# Reading a minibinder's interface with a bacterial lactamase

The target is a bacterial protein classed as a lactamase. Its binding site combines an exposed strand edge, a patch of aromatic side chains and loops rich in charged residues. Every structure and binding outcome here comes from computation, and none has been measured.

Target sequence: MEITYLGHSCFKLKSKAGLVVYIDPFDPAMVGESLPKDVADVLLISHSHQDHSNTEVITGALNRDKTFVVDKEGEYEIAGVLVTALKTYHDKVDGAERGKNLVFSVMMDGLNLVHLGDLGHKLSSGAIEKLGSVDVLMTPVGGEYTIETETALETVKDISPGFMIPMHYKTEKSADSLNKLATLSHFLEKNKFPTTPESVHKIKLEQSSIPEDTQVLLMNA

Starting binder, 65 residues: SPIRRELLGIAPLSDDYIIVAEKENDFDPGYARIRLIDFNNGNKQLGSFIGDPAVAIEIFRRLIQ

The two are predicted to dock like this:
Amino acid sequence: MEITYLGHSCFKLKSKAGLVVYIDPFDPAMVGESLPKDVADVLLISHSHQDHSNTEVITGALNRDKTFVVDKEGEYEIAGVLVTALKTYHDKVDGAERGKNLVFSVMMDGLNLVHLGDLGHKLSSGAIEKLGSVDVLMTPVGGEYTIETETALETVKDISPGFMIPMHYKTEKSADSLNKLATLSHFLEKNKFPTTPESVHKIKLEQSSIPEDTQVLLMNA
Amino acid sequence: SPIRRELLGIAPLSDDYIIVAEKENDFDPGYARIRLIDFNNGNKQLGSFIGDPAVAIEIFRRLIQ
């Protein structure tokens, strides 16, 4: 399978069979980064904020008549891809301040890919068990509106993924709405996991590509 | 076939699509497996969902509209 990082929390996953999954397409004006229009067979929306739910970027499906949108908790099977959407919260007060958040598990080409969305609290041991063995973990690291950078690192340790991909952090392109987020450099200063030597925009993965011990996989938009 | 799930019901969702509800487990009666079937296209399964049946109906209605 193939992973493309499109910026902020937006990822494109492509299976060997050519199935396309998009996660959390953002509003370019709110984020400060460009996001070209594209197609998706499955669209995963962790919550309704505009930096994660810009569905207008998705103009149609590639391998289906219509894009299958997942924005509710449950377990889905769509064209051989298994998606689990776990209900969490975007804060520490059960959604009272920032609402609900979905954590996604995507089973594609024998890999389990997990996207935390804008997780606002530490996951329980029960929630971590429901995720199973995690090959790739996409984790918000910018703090402020999500778990703080240190809590993100604790979550990575508790899940013990093969790869961890930092997301949802401030860049030089970030719009004013994101100016309170921590930077990738701030995360890297606190990080104790081995890190890939180069940042990549796109990576092709299979089971043999996955490290036995957690490694930070740097990606760029 | 491997394990047969208890059938809870079959209902039309539209002129072309049906939903099939099956029991997923014994300890949560509000938790079901819902399959979306295109019966005018060789009974092709377009997707399935496990959880609250009301969520499945909402999601599948959006898909076929």
């Amino acid at each position: 399978m193939e992973i493309t990082y499109l910026g902020h929390s937006c990822f494109k996953l492509k299976s060997k069979a050519g199935l396309v999954v998009y996660i959390d397409p953002f509003d370019p004006a709110m984020v400060g980064e460009s996001l070209p229009k594209d197609v998706a067979d499955v669209l995963l929306i962790s919550h309704s904020h505009q930096d994660h739910s810009n569905t207008e970027v998705i103009t149609g499906a590639l391998n289906r008549d219509k894009t299958f949108v997942v924005d509710k908790e449950g377990e889905y099977e769509i064209a051989g891809v298994l998606v689990t959407a776990l209900k969490t919260y975007h804060d520490k007060v059960d959604g009272a301040e920032r609402g609900k958040n979905l954590v996604f598990s995507v089973m594609m080409d024998g890999l389990n890919l997990v996207h935390l969305g804008d997780l606002g609290h530490k996951l329980s041991s029960g929630a971590i068990e429901k995720l199973g063995s995690v090959d790739v973990l996409m984790t918000p690291v910018g703090g402020e509106y999500t778990i703080e950078t240190e809590t993100a690192l604790e979550t990575v340790k508790d899940i013990s993924p093969g790869f961890m991909i930092p997301m949802h952090y401030k860049t030089e392109k970030s719009a004013d709405s994101l100016n309170k987020l921590a930077t990738l450099s701030h995360f890297l200063e606190k990080n104790k996991f081995p890190t890939t030597p180069e940042s990549v925009h796109k990576i092709k993965l299979e089971q043999s590509s996955i490290p036995e011990d957690t490694q930070v996989l740097l990606m760029n938009a | 076939s491997p394990i047969r799930r208890e059938l809870l019901g079959i209902a039309p969702l539209s002129d072309d699509y049906i939903i099939v509800a099956e029991k997923e487990n014994d300890f949560d009666p509000g938790y079901a497996r819902i399959r979306l079937i295109d019966f005018n296209n060789g009974n092709k399964q377009l997707g399935s969902f496990i959880g609250d049946p009301a969520v499945a109906i909402e999601i599948f209605r959006r898909l076929i509209q």

In the starting model, S48 and I50 on the binder's fourth strand pair backbone to backbone with the target's E77 and E75. The binder's helix lies against the target's F68, K72 and Y76. Each mutant is made from the running best and compared with it.

## The helix and its neighbouring strand

True or false: with L to P at position 63, the binder no longer binds as well as the starting design?

Prediction: True, it binds less well. The binder's L63 rests against the target's K66 and F68, whereas the proline mutant cannot be placed on the target with confidence. Proline lacks a backbone NH and probably distorts the end of the helix. The starting design remains the running best.

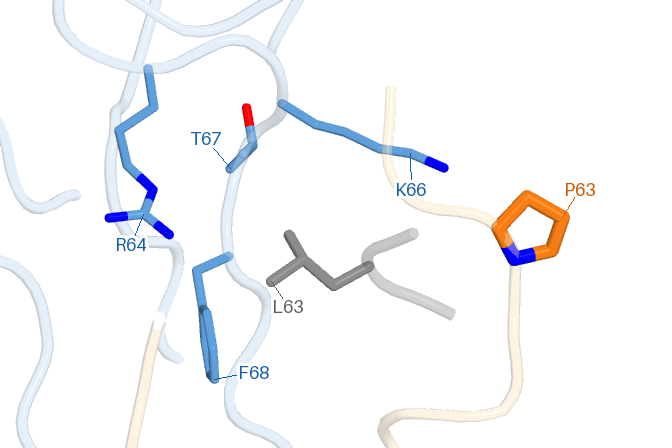
L to P at position 63, overlaid on the earlier pose, with the old side chain gray, the new one orange and target R64, K66, T67 and F68 blue. These views use one predicted model apiece and draw its polar contacts as dashes; some don't hold up in repeat predictions, and the text doesn't count them.

Does G to A at position 47 reduce the binder's affinity for the target?

Prediction: No, affinity seems to increase. Glycine at this strand position only grazes the target's E77, while alanine sets a methyl group against the target's F68. That added nonpolar contact may explain the gain, as may a less flexible strand. A47 is carried forward.

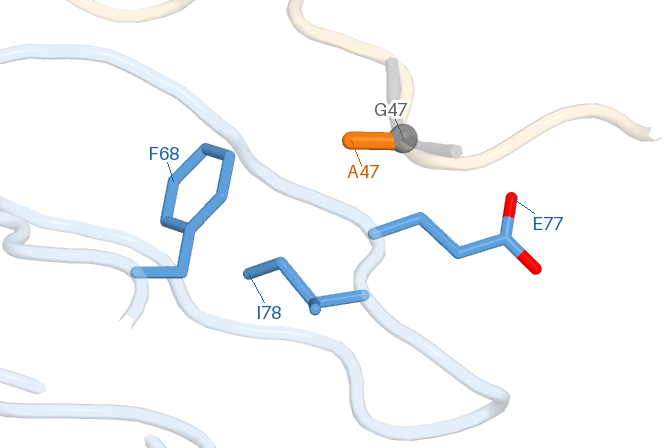
G to A at position 47, with target F68, E77 and I78.

Is L to Y at position 63 tolerated without loss of affinity?

Prediction: Yes, and affinity even improves greatly. In the running best, leucine touches the target's R64 and F68. Tyrosine spreads across the target's K66, T67 and F68 and hydrogen-bonds to R64, so the larger ring appears to fill this surface better. Elsewhere, binder L46 gains a backbone hydrogen bond to target R64 and binder R62 meets target V69, although binder I59 leaves target Y76. Y63 joins the running best.

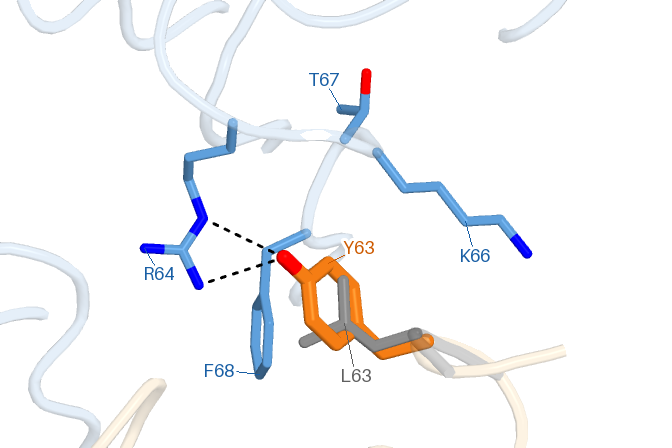
L to Y at position 63, with target R64, K66, T67 and F68.

Up, down or flat: how does I to N at position 50 affect binding?

Prediction: Flat. Both residues pair with the target's E75 through the backbone, which may be why the side chain matters little. Asparagine also leans on E75, and the binder's Y31 gains a hydrogen bond to it, with no net benefit. The running best keeps I50.

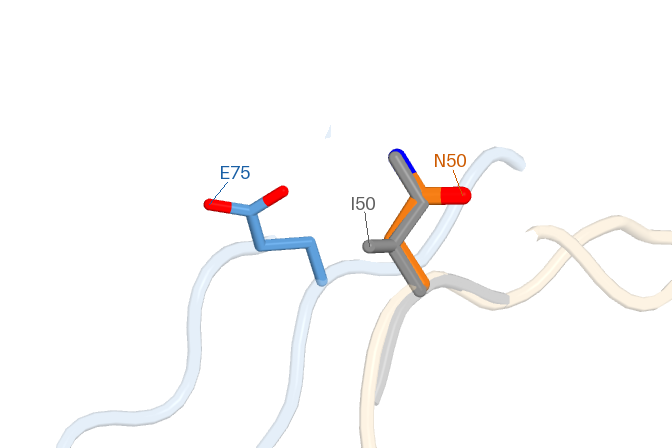
I to N at position 50, with target E75.

True or false: with Y to F at position 63, the binder falls short of the running best?

Prediction: False, it binds about as well. Phenylalanine lies against the target's R64, T67 and F68, but the hydrogen bonds to R64 from binder positions 63 and 46 are gone. This suggests that the ring matters more than the hydroxyl. Y63 stays.

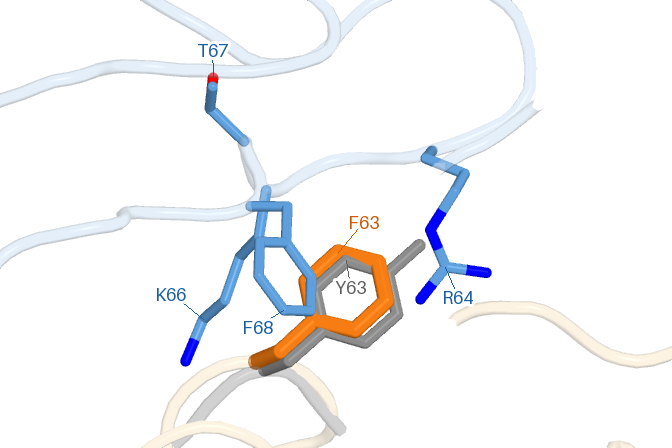
Y to F at position 63, with target R64, K66, T67 and F68.

## An outlying loop and the aromatic patch

Does D to E at position 28 reduce affinity?

Prediction: No, affinity seems to rise. This binder loop residue keeps its charge and grows by one carbon. Neither version makes lasting contact with the target, so the contacts do not explain the gain. E28 is carried forward.

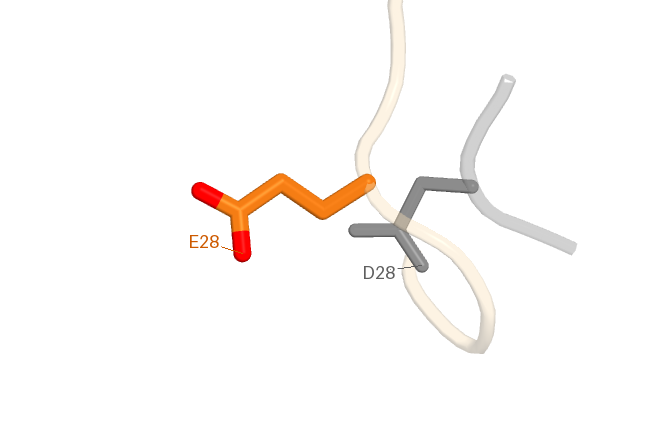
D to E at position 28, with no target residue near enough to draw.

Are F to Y at position 49 and I to Y at position 64 tolerated together without loss of affinity?

Prediction: No, much affinity is lost. On the binder's strand, Y49 keeps phenylalanine's contacts with target G74 and Y76 and adds a hydrogen bond to the backbone of target E73. On the helix, position 64 loses its backbone hydrogen bond to target K66, and binder R62 lets go of target V69. Either mutation could be responsible, and neither is kept.

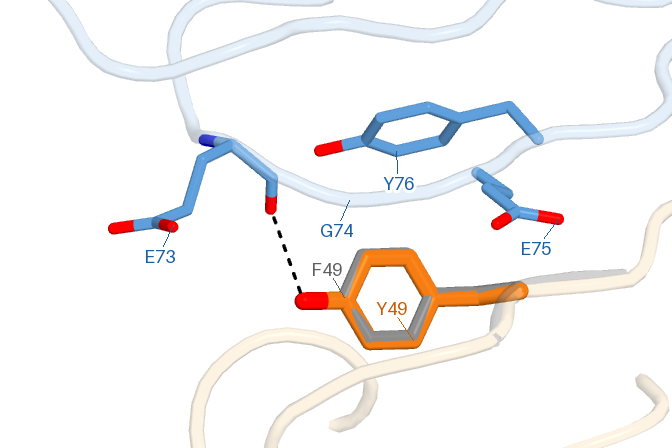
F to Y at position 49, with target E73, G74, E75 and Y76.

Up, down or flat: how does combining L to F at position 46 with A to K at position 47 affect binding?

Prediction: Sharply down. In the running best, these strand residues supply a backbone hydrogen bond to target R64 and a contact with target F68. The mutant has no reliable bound arrangement. A long, charged lysine may fit poorly where a methyl group sits, but its effect cannot be separated from phenylalanine's. L46 and A47 remain.

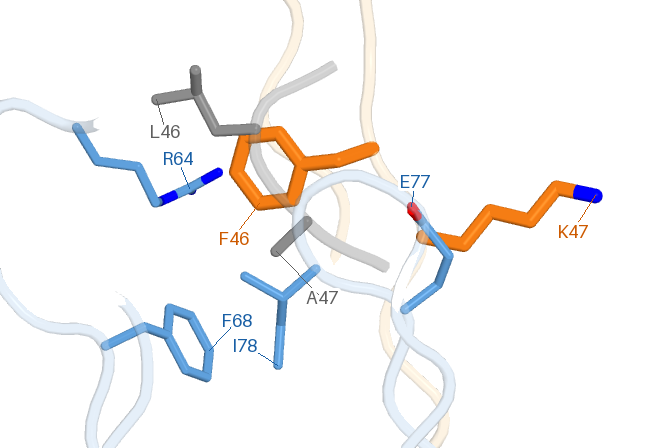
L to F at position 46 and A to K at position 47, overlaid on the earlier pose, with target R64, F68, E77 and I78.

True or false: with Y back to L at position 63, the binder no longer binds as well as the running best?

Prediction: True, it binds less well. Of tyrosine's target partners, R64, K66, T67 and F68, leucine retains only F68. The binder's I64 also loses its backbone hydrogen bond to target K66. Being hydrophobic seems insufficient here without the breadth of a ring, and Y63 stays.

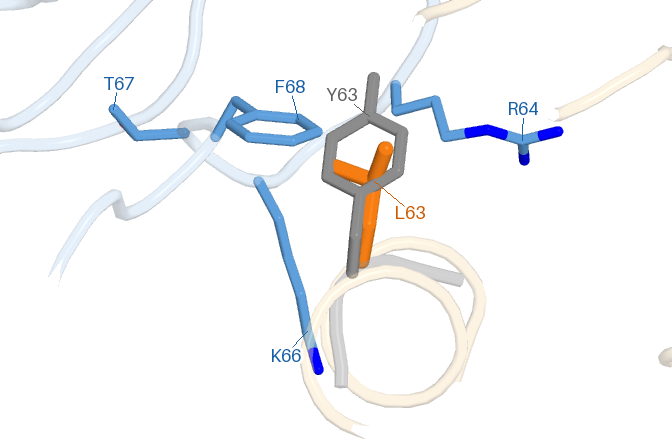
Y to L at position 63, with target R64, K66, T67 and F68.

Does pairing D to T at position 26 with F to I at position 49 reduce affinity?

Prediction: No, affinity seems to increase. Binder loop position 26 has no persistent target contact before or after. Binder I49 keeps phenylalanine's contact with target Y76 but gives up G74. Binder I50 now rests on target E75, while binder E58 loses its salt bridge to target K72. Beta-branched isoleucine generally suits a strand, though neither mutation can claim the gain alone. Both enter the running best.

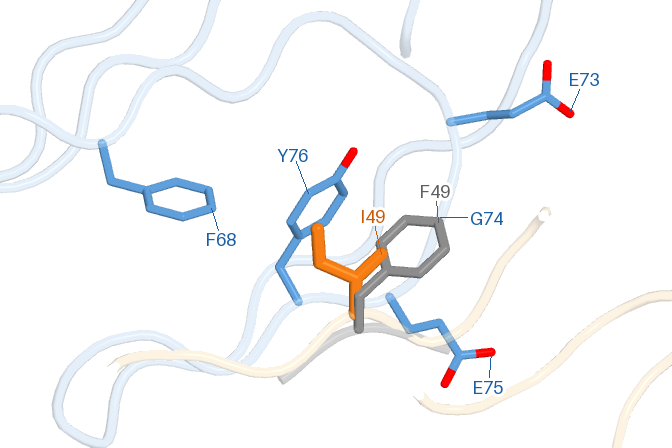
F to I at position 49, with target F68, E73, G74, E75 and Y76.

## The nonpolar core and its charged rim

Are R to Y at position 62 and I to W at position 64 tolerated together without loss of affinity?

Prediction: No, affinity falls steeply. From the binder's helix, R62 forms a salt bridge with target D71, lies against target V69 and hydrogen-bonds to its backbone. Tyrosine merely brushes target K66. Binder position 64 trades a glancing contact with K66 for tryptophan against target F68.

The surroundings shift too: binder A47 moves from target F68 to I78, and binder L46 and I59 lose target R64 and K72, respectively. New hydrogen bonds from binder Q45 and Y63 to target E77 and V69 apparently fail to compensate. Both mutations are dropped.

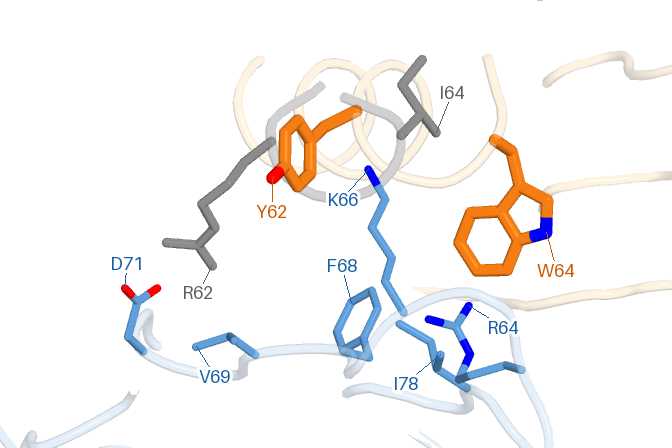
R to Y at position 62 and I to W at position 64, with target R64, K66, F68, V69, D71 and I78.

Up, down or flat: how does I to Q at position 59 affect binding?

Prediction: Flat. Isoleucine on the helix touches the target's F68, K72 and Y76. Glutamine keeps the latter two and hydrogen-bonds to Y76. Binder A47 also loses target F68, while binder Q45 gains a hydrogen bond to target E77. Polar gains may balance the lost packing, and I59 stays.

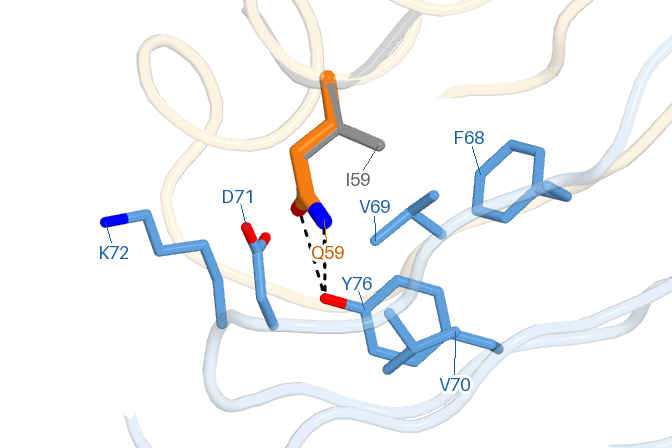
I to Q at position 59, with target residues including F68, K72 and Y76.

True or false: with I to K at position 49, the binder no longer matches the running best?

Prediction: True, it binds far less well. Lysine still touches the target's Y76 and even hydrogen-bonds to the backbone of target E73, so the contacts alone do not explain the drop. The cost of partly burying a charge is one plausible reason. I49 remains.

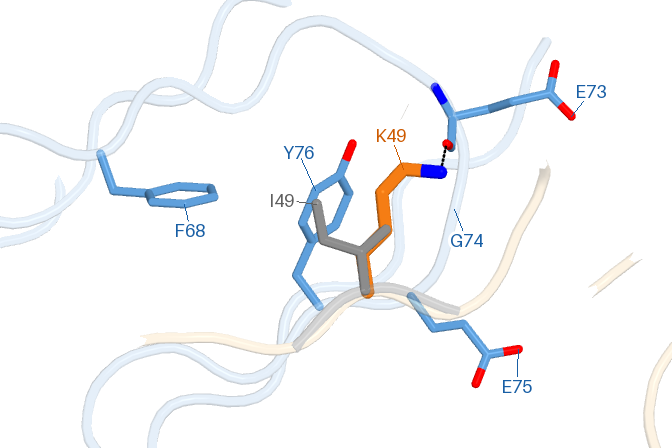
I to K at position 49, with target F68, E73, G74, E75 and Y76.

Does Y to E at position 63 reduce affinity?

Prediction: Yes, affinity seems to decrease. Tyrosine in the running best covers the target's K66, T67 and F68. Glutamate keeps F68 and forms a salt bridge with target R64, and binder R62 gains a backbone hydrogen bond to target K66. However, binder L46 loses its bond to R64, and binder A47 and R62 no longer pack against target F68 and V69. An ion pair appears a poor substitute for the ring, and Y63 stays.

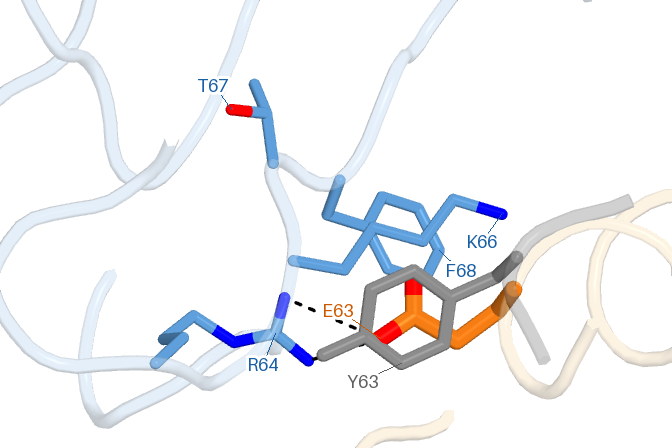
Y to E at position 63, with target R64, K66, T67 and F68.

Is R to D at position 62 tolerated without loss of affinity?

Prediction: No, some affinity is lost. Arginine's hold on the target's V69 and D71 gives way to a faint contact with target K66. Aspartate is probably too short, and its charge would tend to repel D71. The running best keeps R62.

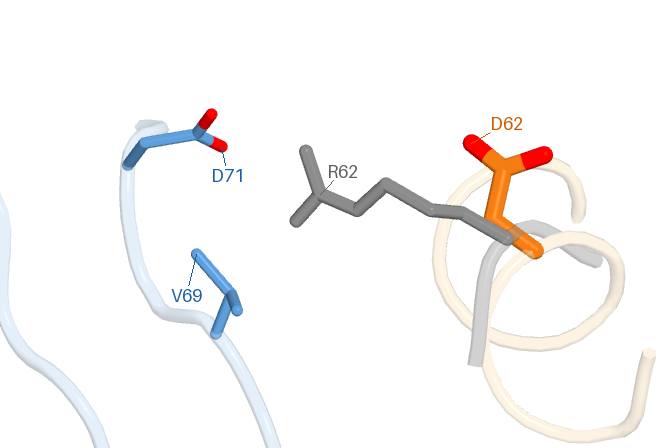
R to D at position 62, with target V69 and D71.

Up, down or flat: how does Q to R at position 65 affect binding?

Prediction: Flat. At the binder's C-terminal tip, either residue makes a backbone hydrogen bond to the target's K66, which probably leaves little role for the side chain. Q65 stays.

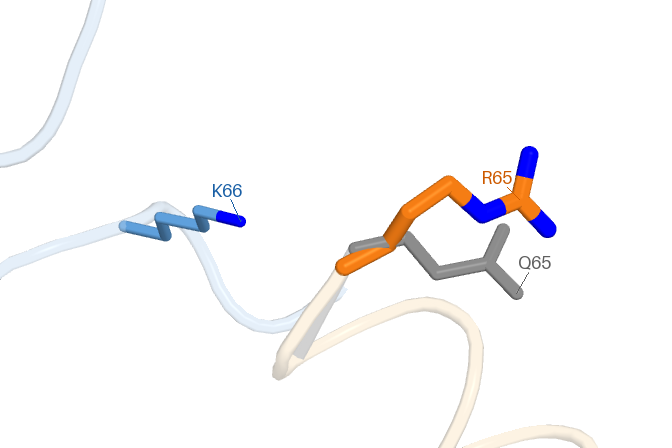
Q to R at position 65, with target K66.

## The interface as a whole

The best design overall carries D to T at position 26, D to E at position 28, G to A at position 47, F to I at position 49 and L to Y at position 63. It is predicted to bind far better than the start, and its interface is modelled with confidence.

Its sequence: SPIRRELLGIAPLSDDYIIVAEKENTFEPGYARIRLIDFNNGNKQLASIIGDPAVAIEIFRRYIQ

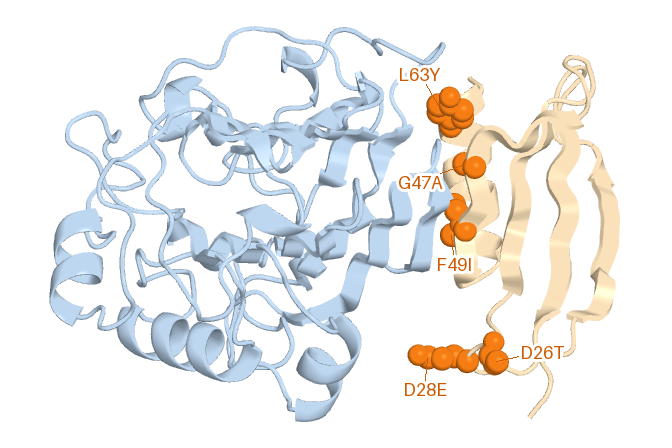
The whole complex, with the target pale blue, the binder pale orange and side chains that differ from the start as orange spheres.

What, then, does this target want from a binder? The predictions favor a strand whose positions 48 and 50 pair with the backbone of target E77 and E75. Along that strand, they favor a small alanine at 47 against target F68 and a nonpolar residue at 49 against target Y76. On the helix, they favor an aromatic ring at 63, either tyrosine or phenylalanine, and an arginine at 62 that reaches target V69 and D71. Binder V55, I59 and F60 complete the packing, and positions 50, 59 and 65 each accept the polar replacement tried.

The predictions argue against proline, glutamate or leucine at binder position 63, lysine at 49 and aspartate at 62. Bulkier residues at 46, 47 and 64 also deserve caution, though that evidence comes only from paired mutations. A new hydrogen bond or salt bridge is no assurance of better predicted binding, especially when it brings a charge onto the target's aromatic patch.